# Editing a nanobody against a Eubacteriales sporulation protein

The target was a sporulation protein from Eubacteriales, or possibly one domain of it.

Target sequence: MKDKLIDHVSDAAEMPKDVALKAPILTLTGRTELTIENYRGIQEYSELLIRVQTGSGEVRIKGKNLWIEYYTNLEMLIRGRIIAVEFKN

Starting nanobody (VHH) sequence: QLQLVETGGGLVKPGGSLRLSCVVSGFGLIFPRLAWVRQAPGKELEWVSSIFSLGGKTYYEDSVKGRFTISTDNAKNTLYLQMSSLKPEDTAVYYCARLEGPYLTGLEGVSHWGQGTQVTVSS

The two are predicted to dock like this:
């Protein structure tokens, strides 16, 4: 049986530019789903930490077993066990 | 609502090449974690390859490394598997799959898959 690979990718990714000037909109459903609208890109992505660049600065999502379920030009959906959402300059 | 449609299978001689395609339909949603799995006649499903498209990372089962290349074209919502140096042992139905959860390899994260496309490698 093949070994499981846990998603520990630490890469910056830049999303489509035409949403970059709008304020981010974050929608947290319980402690398991977070939608981020108007993101600019992803600075770091792991099961414990997702760092998202926005027009209002960096948003850090801390948790356990985090993953990006899907994304569009406008929004992304993050799932997992979300422990903290922090804004950084 | 999510649909995965595989194409590109066929009959090919050993040593030949095929390119499989998978169109992912989800209202403009991009699923950053996609995989190819296969099932040979009389055998269990086997994970073949995965891609994390946001970081460009790719993963391969040992027996296909160096022969198969997984890639995506997010503008077309399409996942590809370029297969080269094909062997009779590669004969299988190939499925495009979406991964859910934190895993990128193996079958554990597979949540959705298509109808499959037959690849037959025979003289």
């Amino acid at each position: 049986m093949k070994d499981k690979l846990i998603d520990h990718v630490s890469d910056a990714a830049e999303m489509p530019k035409d949403v970059a000037l709008k304020a981010p909109i974050l929608t947290l459903t319980g402690r398991t789903e977070l939608t981020i609208e108007n993101y600019r890109g992803i600075q770091e992505y792991s099961e414990l930490l997702i760092r998202v660049q926005t027009g209002s600065g960096e948003v850090r999502i801390k948790g356990k077993n985090l993953w990006i379920e899907y994304y569009t030009n406008l929004e992304m959906l993050i799932r997992g066990r979300i422990i903290a959402v922090e804004f950084k300059n | 609502q999510l649909q995965l449609v595989e194409t590109g299978g066929g009959l090919v001689k050993p040593g030949g090449s095929l390119r499989l395609s998978c169109v992912v339909s989800g209202f403009g949603l991009i699923f950053p974690r996609l995989a190819w799995v296969r099932q040979a006649p009389g055998k269990e499903l086997e994970w073949v390859s995965s891609i994390f498209s946001l970081g460009g990372k790719t993963y391969y089962e040992d027996s296909v490394k160096g022969r198969f290349t997984i890639s995506t074209d997010n503008a077309k919502n399409t996942l590809y598997l370029q297969m080269s140096s094909l062997k009779p042992e590669d004969t299988a139905v190939y499925y495009c799959a979406r991964l859910e959860g934190p895993y990128l390899t193996g079958l554990e994260g597979v949540s959705h898959w298509g109808q499959g496309t037959q690849v037959t490698v025979s003289s």

The site lay mostly on strands, which carried target residues L5, I42, Y45, W67, I68, E69, Y70, Y71 and R79, while loops supplied N65, L66 and T72. Numbering is sequential along each chain and follows no antibody scheme.

Every structure and every effect on binding came from computation, with no experimental measurement. Each design was made from the baseline, meaning the best design up to that point, and compared with it. The first baseline was the starting nanobody, which could not be placed reliably on the target.

## 1. L54I/E100S/P102R

With L54I/E100S/P102R, computed binding went up, and the design became the baseline. A defined pose appeared, with I54 in CDR2 against target I42, Y45, I68 and Y71, a hydrophobic patch suited to an aliphatic side chain. In CDR3, S100 hydrogen-bonded to target E69. Binder R102 lay against target I6, E47, N65, L66 and W67, forming a salt bridge with E47 and a hydrogen bond to the L66 backbone. Removing the binder's glutamate may have relieved repulsion from target E69, but no edit was tested separately.

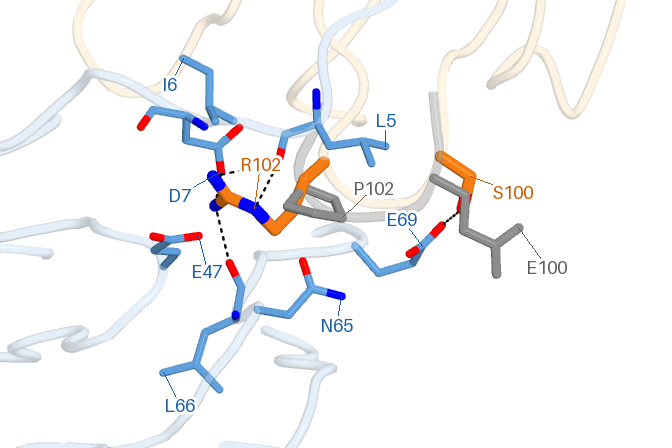
P102R and E100S near target E47, N65, L66 and E69, with old side chains gray, new ones orange and target residues blue. These views use one predicted model apiece and draw its polar contacts as dashes; the text counts only contacts that most of the models share.

## 2. F31N/G101Y

The predicted effect of F31N/G101Y was strongly negative. In the baseline, F31 in CDR1 rested on target Y70, and G101 in CDR3 grazed target W67 and E69. The variant had no reliable pose. Either the loss of an aromatic contact or a bulky ring in place of glycine could have been responsible.

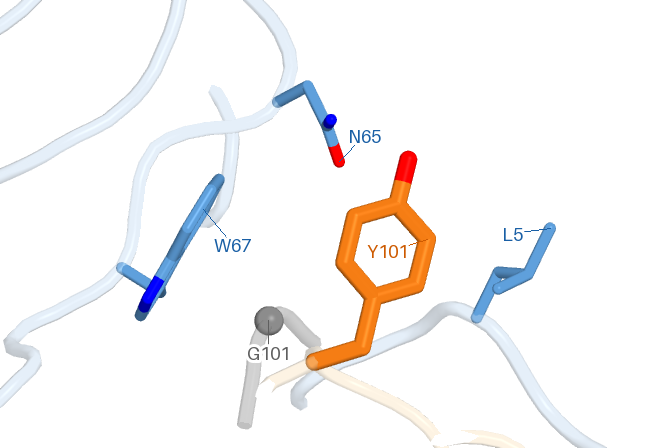
G101Y laid onto the baseline pose, near target L5, N65 and W67.

## 3. G55D

G55D had a positive predicted effect and was carried forward. In CDR2, glycine had only brushed target V9, whereas aspartate had a side chain to pack against it. Binder Y59 gained contact with target L5, and binder R102 lost its salt bridge to target E47 but hydrogen-bonded to the backbone of target D7. Binder I54 left target I42 and Y71. The new contacts near the target's N-terminus may have outweighed these losses.

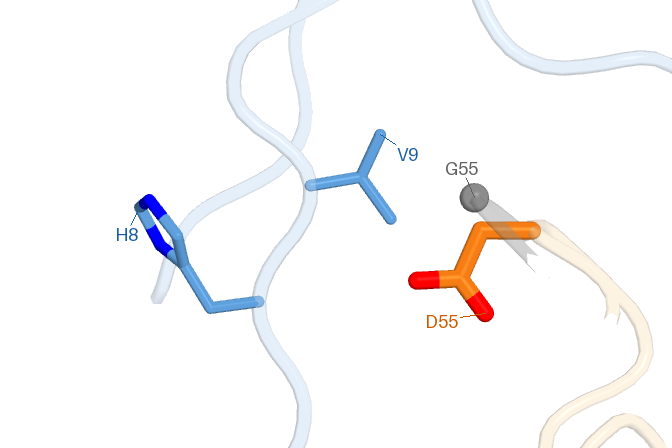
G55D beside target H8 and V9.

## 4. R33E/G101I

Computed binding went down sharply with R33E/G101I. R33 in CDR1 had made a salt bridge with target D7 and a hydrogen bond to the backbone of target I68, while binder G101 lightly touched target D7, W67 and E69. No dependable pose remained. Glutamate may have repelled target D7, and isoleucine may have crowded the surface.

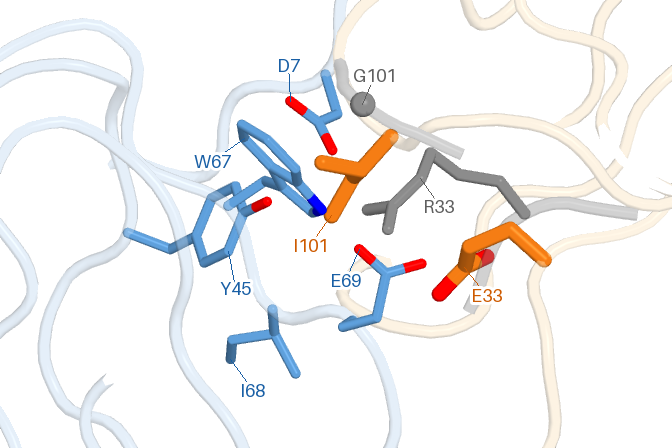
G101I and R33E laid onto the baseline pose, with target D7, Y45, W67, I68 and E69.

## 5. F52D

F52D sent computed binding up and gave a new baseline. The CDR2 phenylalanine had leaned on target D7, V9 and Y45. Aspartate kept the Y45 packing and added a hydrogen bond to it, a natural pairing for a carboxylate and a tyrosine.

The pose also shifted. Binder I54 regained target Y71, binder D55 met target Y45, and framework N74 hydrogen-bonded to target Y71 as binder S53 ceased to. Binder R33 lost its bonds to target D7 and I68. The gain may therefore have reflected a better overall fit around the two tyrosines.

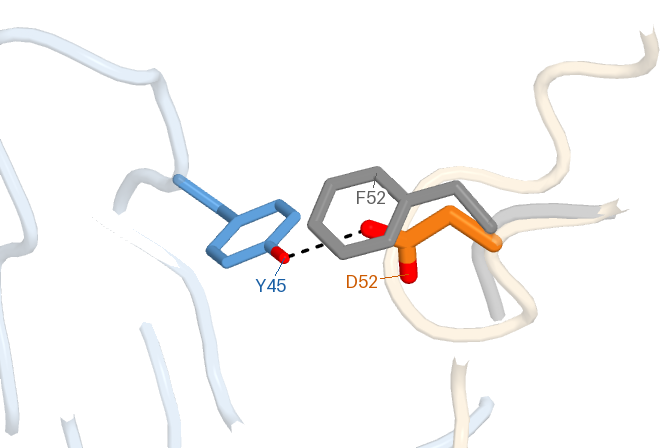
F52D beside target Y45, with the old binder laid onto the new pose.

## 6. S100R/G101L

For S100R/G101L, the predicted effect was large and negative. Binder S100 had hydrogen-bonded to both E69 and R79 of the target, with binder G101 just reaching target W67 and E69. The variant could not be placed with confidence, perhaps because this stretch of CDR3 had little room for larger side chains.

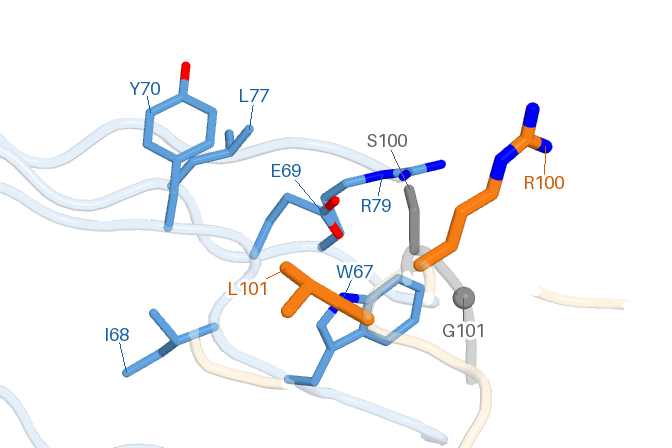
G101L and S100R laid onto the baseline pose, near target W67, E69, Y70 and R79.

## 7. P32G/D52Y

P32G/D52Y drove computed binding far down. P32 in CDR1 had packed against target I68 and Y71, and binder D52 had hydrogen-bonded to target Y45. The new pose was uncertain. Glycine may have loosened a loop stiffened by proline, and tyrosine may have been too large to reproduce the aspartate's bond.

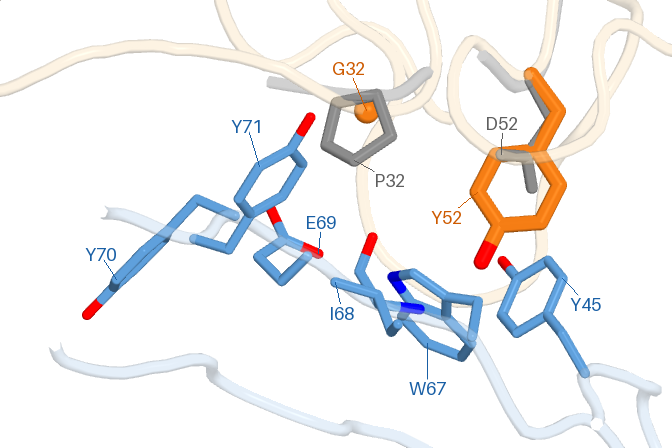
D52Y and P32G laid onto the baseline pose, near target Y45, I68 and Y71.

## 8. I30V/D52G

Computed binding went down steeply with I30V/D52G. I30 in CDR1 had held target Y71 through packing and a backbone-to-backbone hydrogen bond. Valine could in principle keep that bond but offered less surface, while glycine removed the binder carboxylate that had engaged target Y45. No trustworthy pose emerged, and the two effects could not be separated.

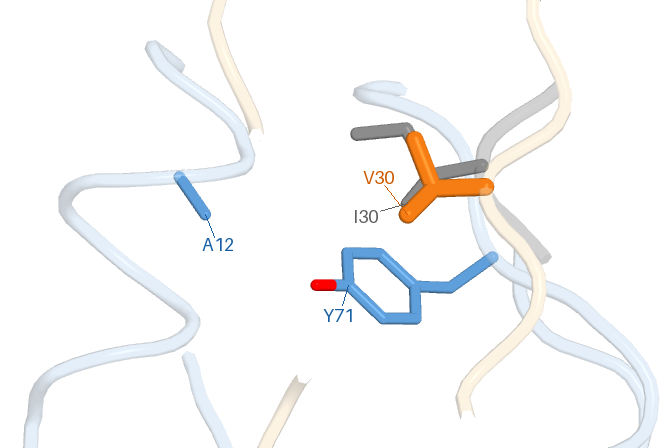
I30V beside target A12 and Y71.

## 9. S100R

S100R alone had a strongly negative predicted effect. Serine had hydrogen-bonded to target E69 and R79. Arginine packed against E69 and formed a salt bridge with it, but brought a positive charge close to R79. Binder N74 also lost its hydrogen bond to target Y71. A small hydroxyl, able to donate and accept hydrogen bonds, apparently suited this oppositely charged pair better. The result also meant that the drop in design 6 could not be pinned on G101L.

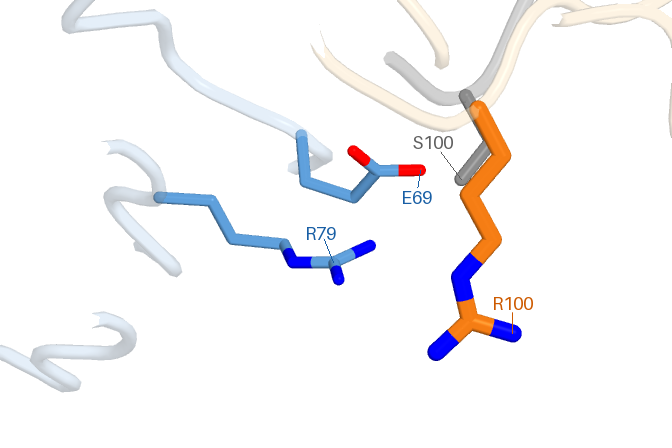
S100R beside target E69 and R79.

## 10. I30V/P32I

With I30V/P32I, computed binding went far down. Both original CDR1 residues had contacted target Y71, and the proline had also touched target I68. The variant had no clear placement although both replacements were hydrophobic, which suggested that side-chain shape or loop geometry mattered here.

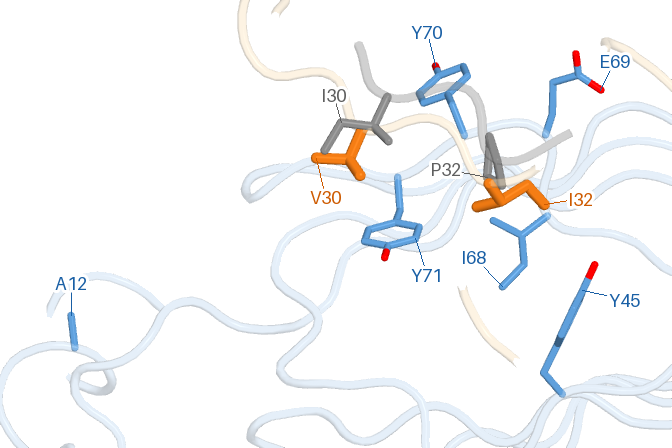
P32I and I30V near target Y45, I68, Y70 and Y71.

## 11. R33Y

The predicted effect of R33Y was heavily negative. Arginine had lain against target W67. Tyrosine, in a different pose, packed against target I68 and hydrogen-bonded to its backbone. Arginine's long chain and flat, cationic tip suit a tryptophan ring, and the new contacts seemingly did not make up for that pairing.

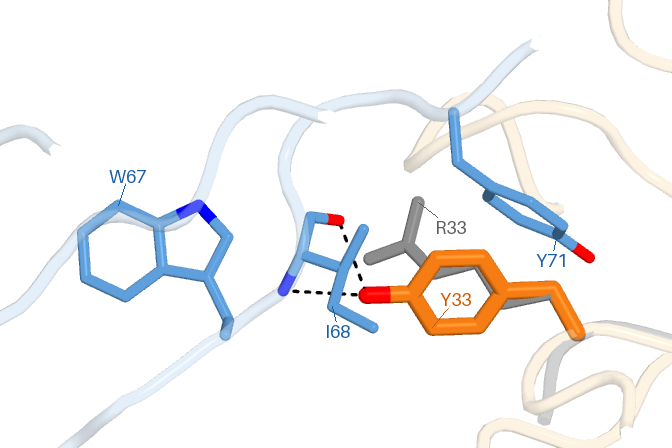
R33Y with target W67, I68 and Y71, the old binder laid onto the new pose.

## 12. R33F

R33F also took computed binding down sharply. It removed the arginine that had met target W67 and left no reliable pose. Since both single aromatic replacements fared poorly, the position probably depended on arginine's charge or flexible reach.

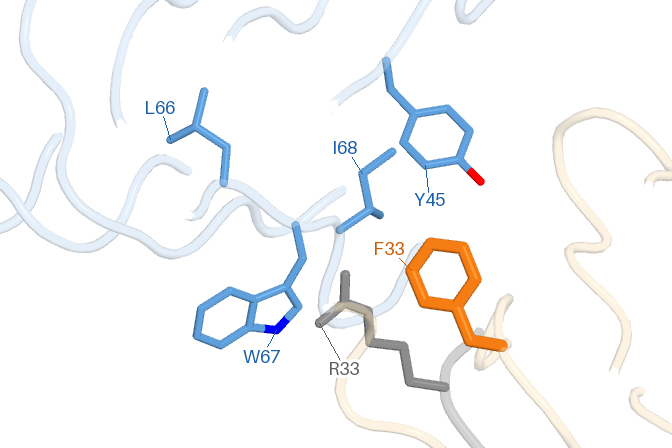
R33F near target Y45, L66, W67 and I68.

## 13. R33L/I54M/S100D

R33L/I54M/S100D had a large negative predicted effect. The edits replaced the binder's arginine on target W67, its isoleucine on target Y45, I68 and Y71, and its serine at target E69 and R79. No pose could be trusted. Losing the arginine and placing an acid near target E69 were both plausible causes, and methionine's share was unknown.

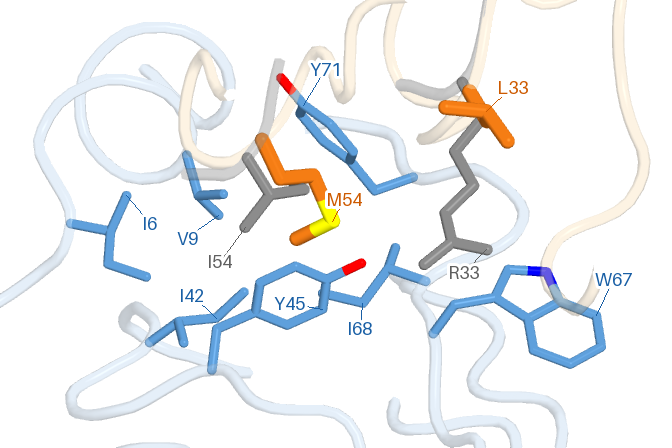
I54M and R33L laid onto the baseline pose, near target I42, Y45, W67, I68 and Y71.

## 14. G28S/R102P

Computed binding was essentially unchanged by G28S/R102P, so the baseline stayed. Serine in CDR1 skimmed target Y71 and T72, as glycine had. Proline in CDR3 kept arginine's packing against target N65 and W67, suggesting that this contact needed no positive charge in the current pose.

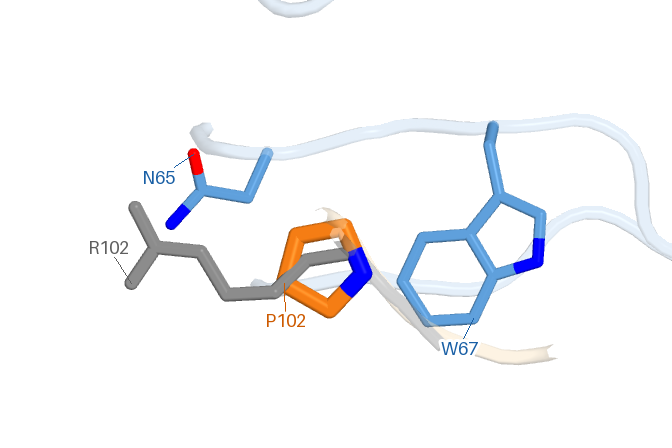
R102P beside target N65 and W67.

## 15. L99D

Computed binding went down with L99D. The CDR3 leucine had made only glancing contact with target E69, and aspartate had no consistent target partner. These contacts explained little, though an acid might have disturbed the loop or been disfavored near E69.

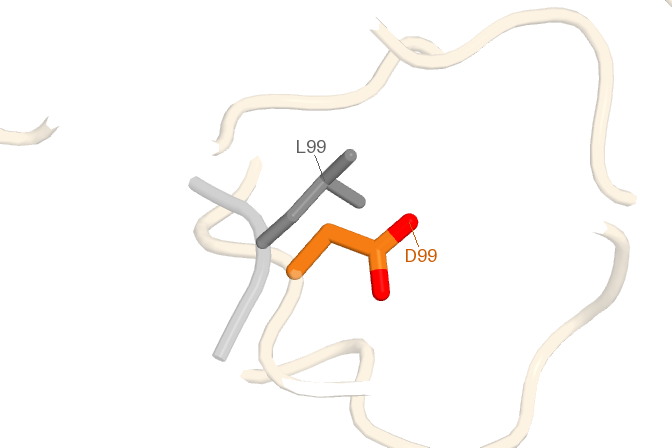
L99D, with no target residue close enough to be drawn.

## 16. R33L/I54F/S100H

The predicted effect of R33L/I54F/S100H was strongly negative. The binder again lost the arginine that had met target W67. Rings also replaced the isoleucine on target Y45, I68 and Y71 and the serine bonded to target E69 and R79. Crowding may have contributed, but with three edits and no dependable pose, the cause stayed unresolved.

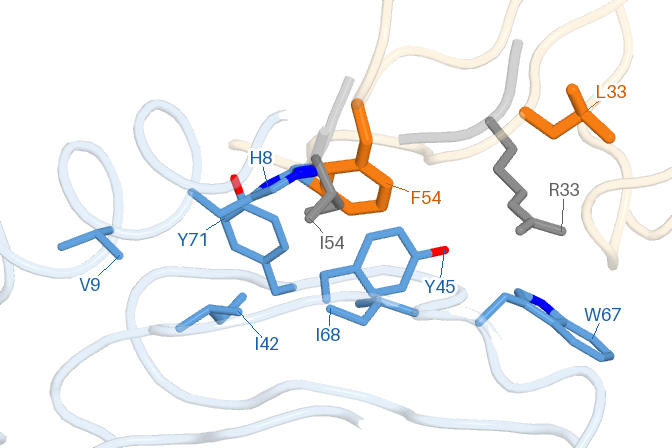
I54F and R33L near target I42, Y45, W67, I68 and Y71.

## 17. L29Q/R102P

With L29Q/R102P, computed binding went up, and both edits were kept. In CDR1, leucine had rested on target Y70, while glutamine reached both Y70 and T72, a partly polar surface suited to an amide. Binder P102 preserved the packing on target N65 and W67, and binder P32 lost contact with target I68. The neutral result for G28S/R102P pointed toward L29Q as the source of the gain, although it was never tested alone.

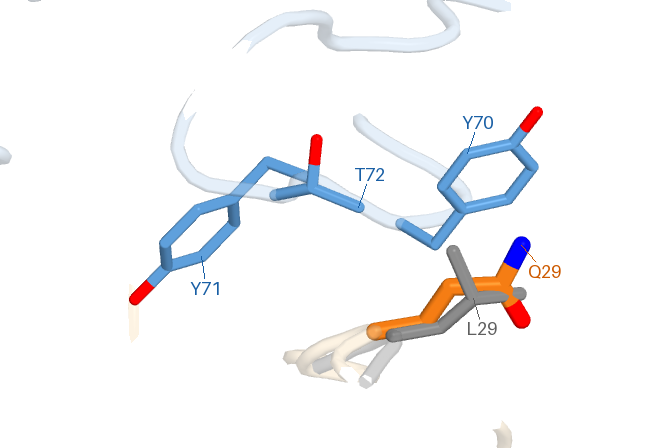
L29Q beside target Y70, Y71 and T72.

## The best design

Design 17 was the best overall, with a confidently modelled interface and computed binding far above that of the start. It carried L29Q/F52D/L54I/G55D/E100S, position 102 having returned to proline.

Final sequence: QLQLVETGGGLVKPGGSLRLSCVVSGFGQIFPRLAWVRQAPGKELEWVSSIDSIDGKTYYEDSVKGRFTISTDNAKNTLYLQMSSLKPEDTAVYYCARLSGPYLTGLEGVSHWGQGTQVTVSS

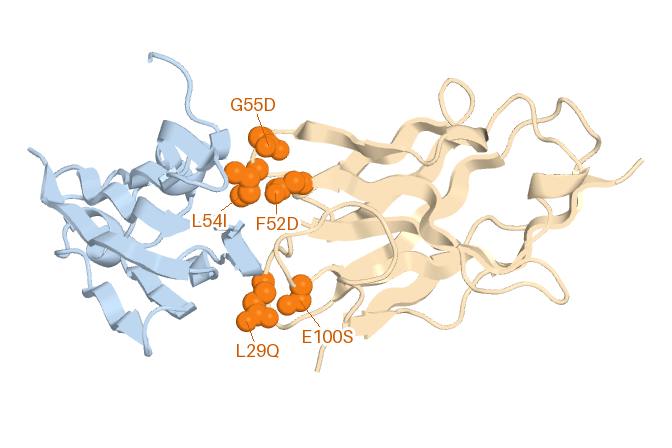
The final complex, with the target pale blue, the binder pale orange and side chains that differ from the start as orange spheres.

## What this target wants from a binder

In CDR1, the predictions favored a close fit along the target's aromatic strand: Q29 on target Y70 and T72, aromatic F31 on target Y70, and I30 and P32 on target Y71, with a backbone hydrogen bond from I30. Arginine was preferred at position 33, against target W67.

In CDR2, they favored aspartates at 52 and 55 beside target Y45, with aliphatic I54 on the patch formed by target L5, I42, Y45, I68 and Y71. Framework N74 added a hydrogen bond to target Y71.

In CDR3, the favored arrangement had R98 in a salt bridge with target E69 and small, neutral S100 bonded to target E69 and R79. Either proline or arginine at 102 could pack on target N65 and W67.

The predictions most clearly disfavored aromatic rings at binder position 33, arginine at 100 and, less severely, aspartate at 99. They also disfavored designs that enlarged G101 or altered positions 30 to 32, although those edits were only tested in combinations.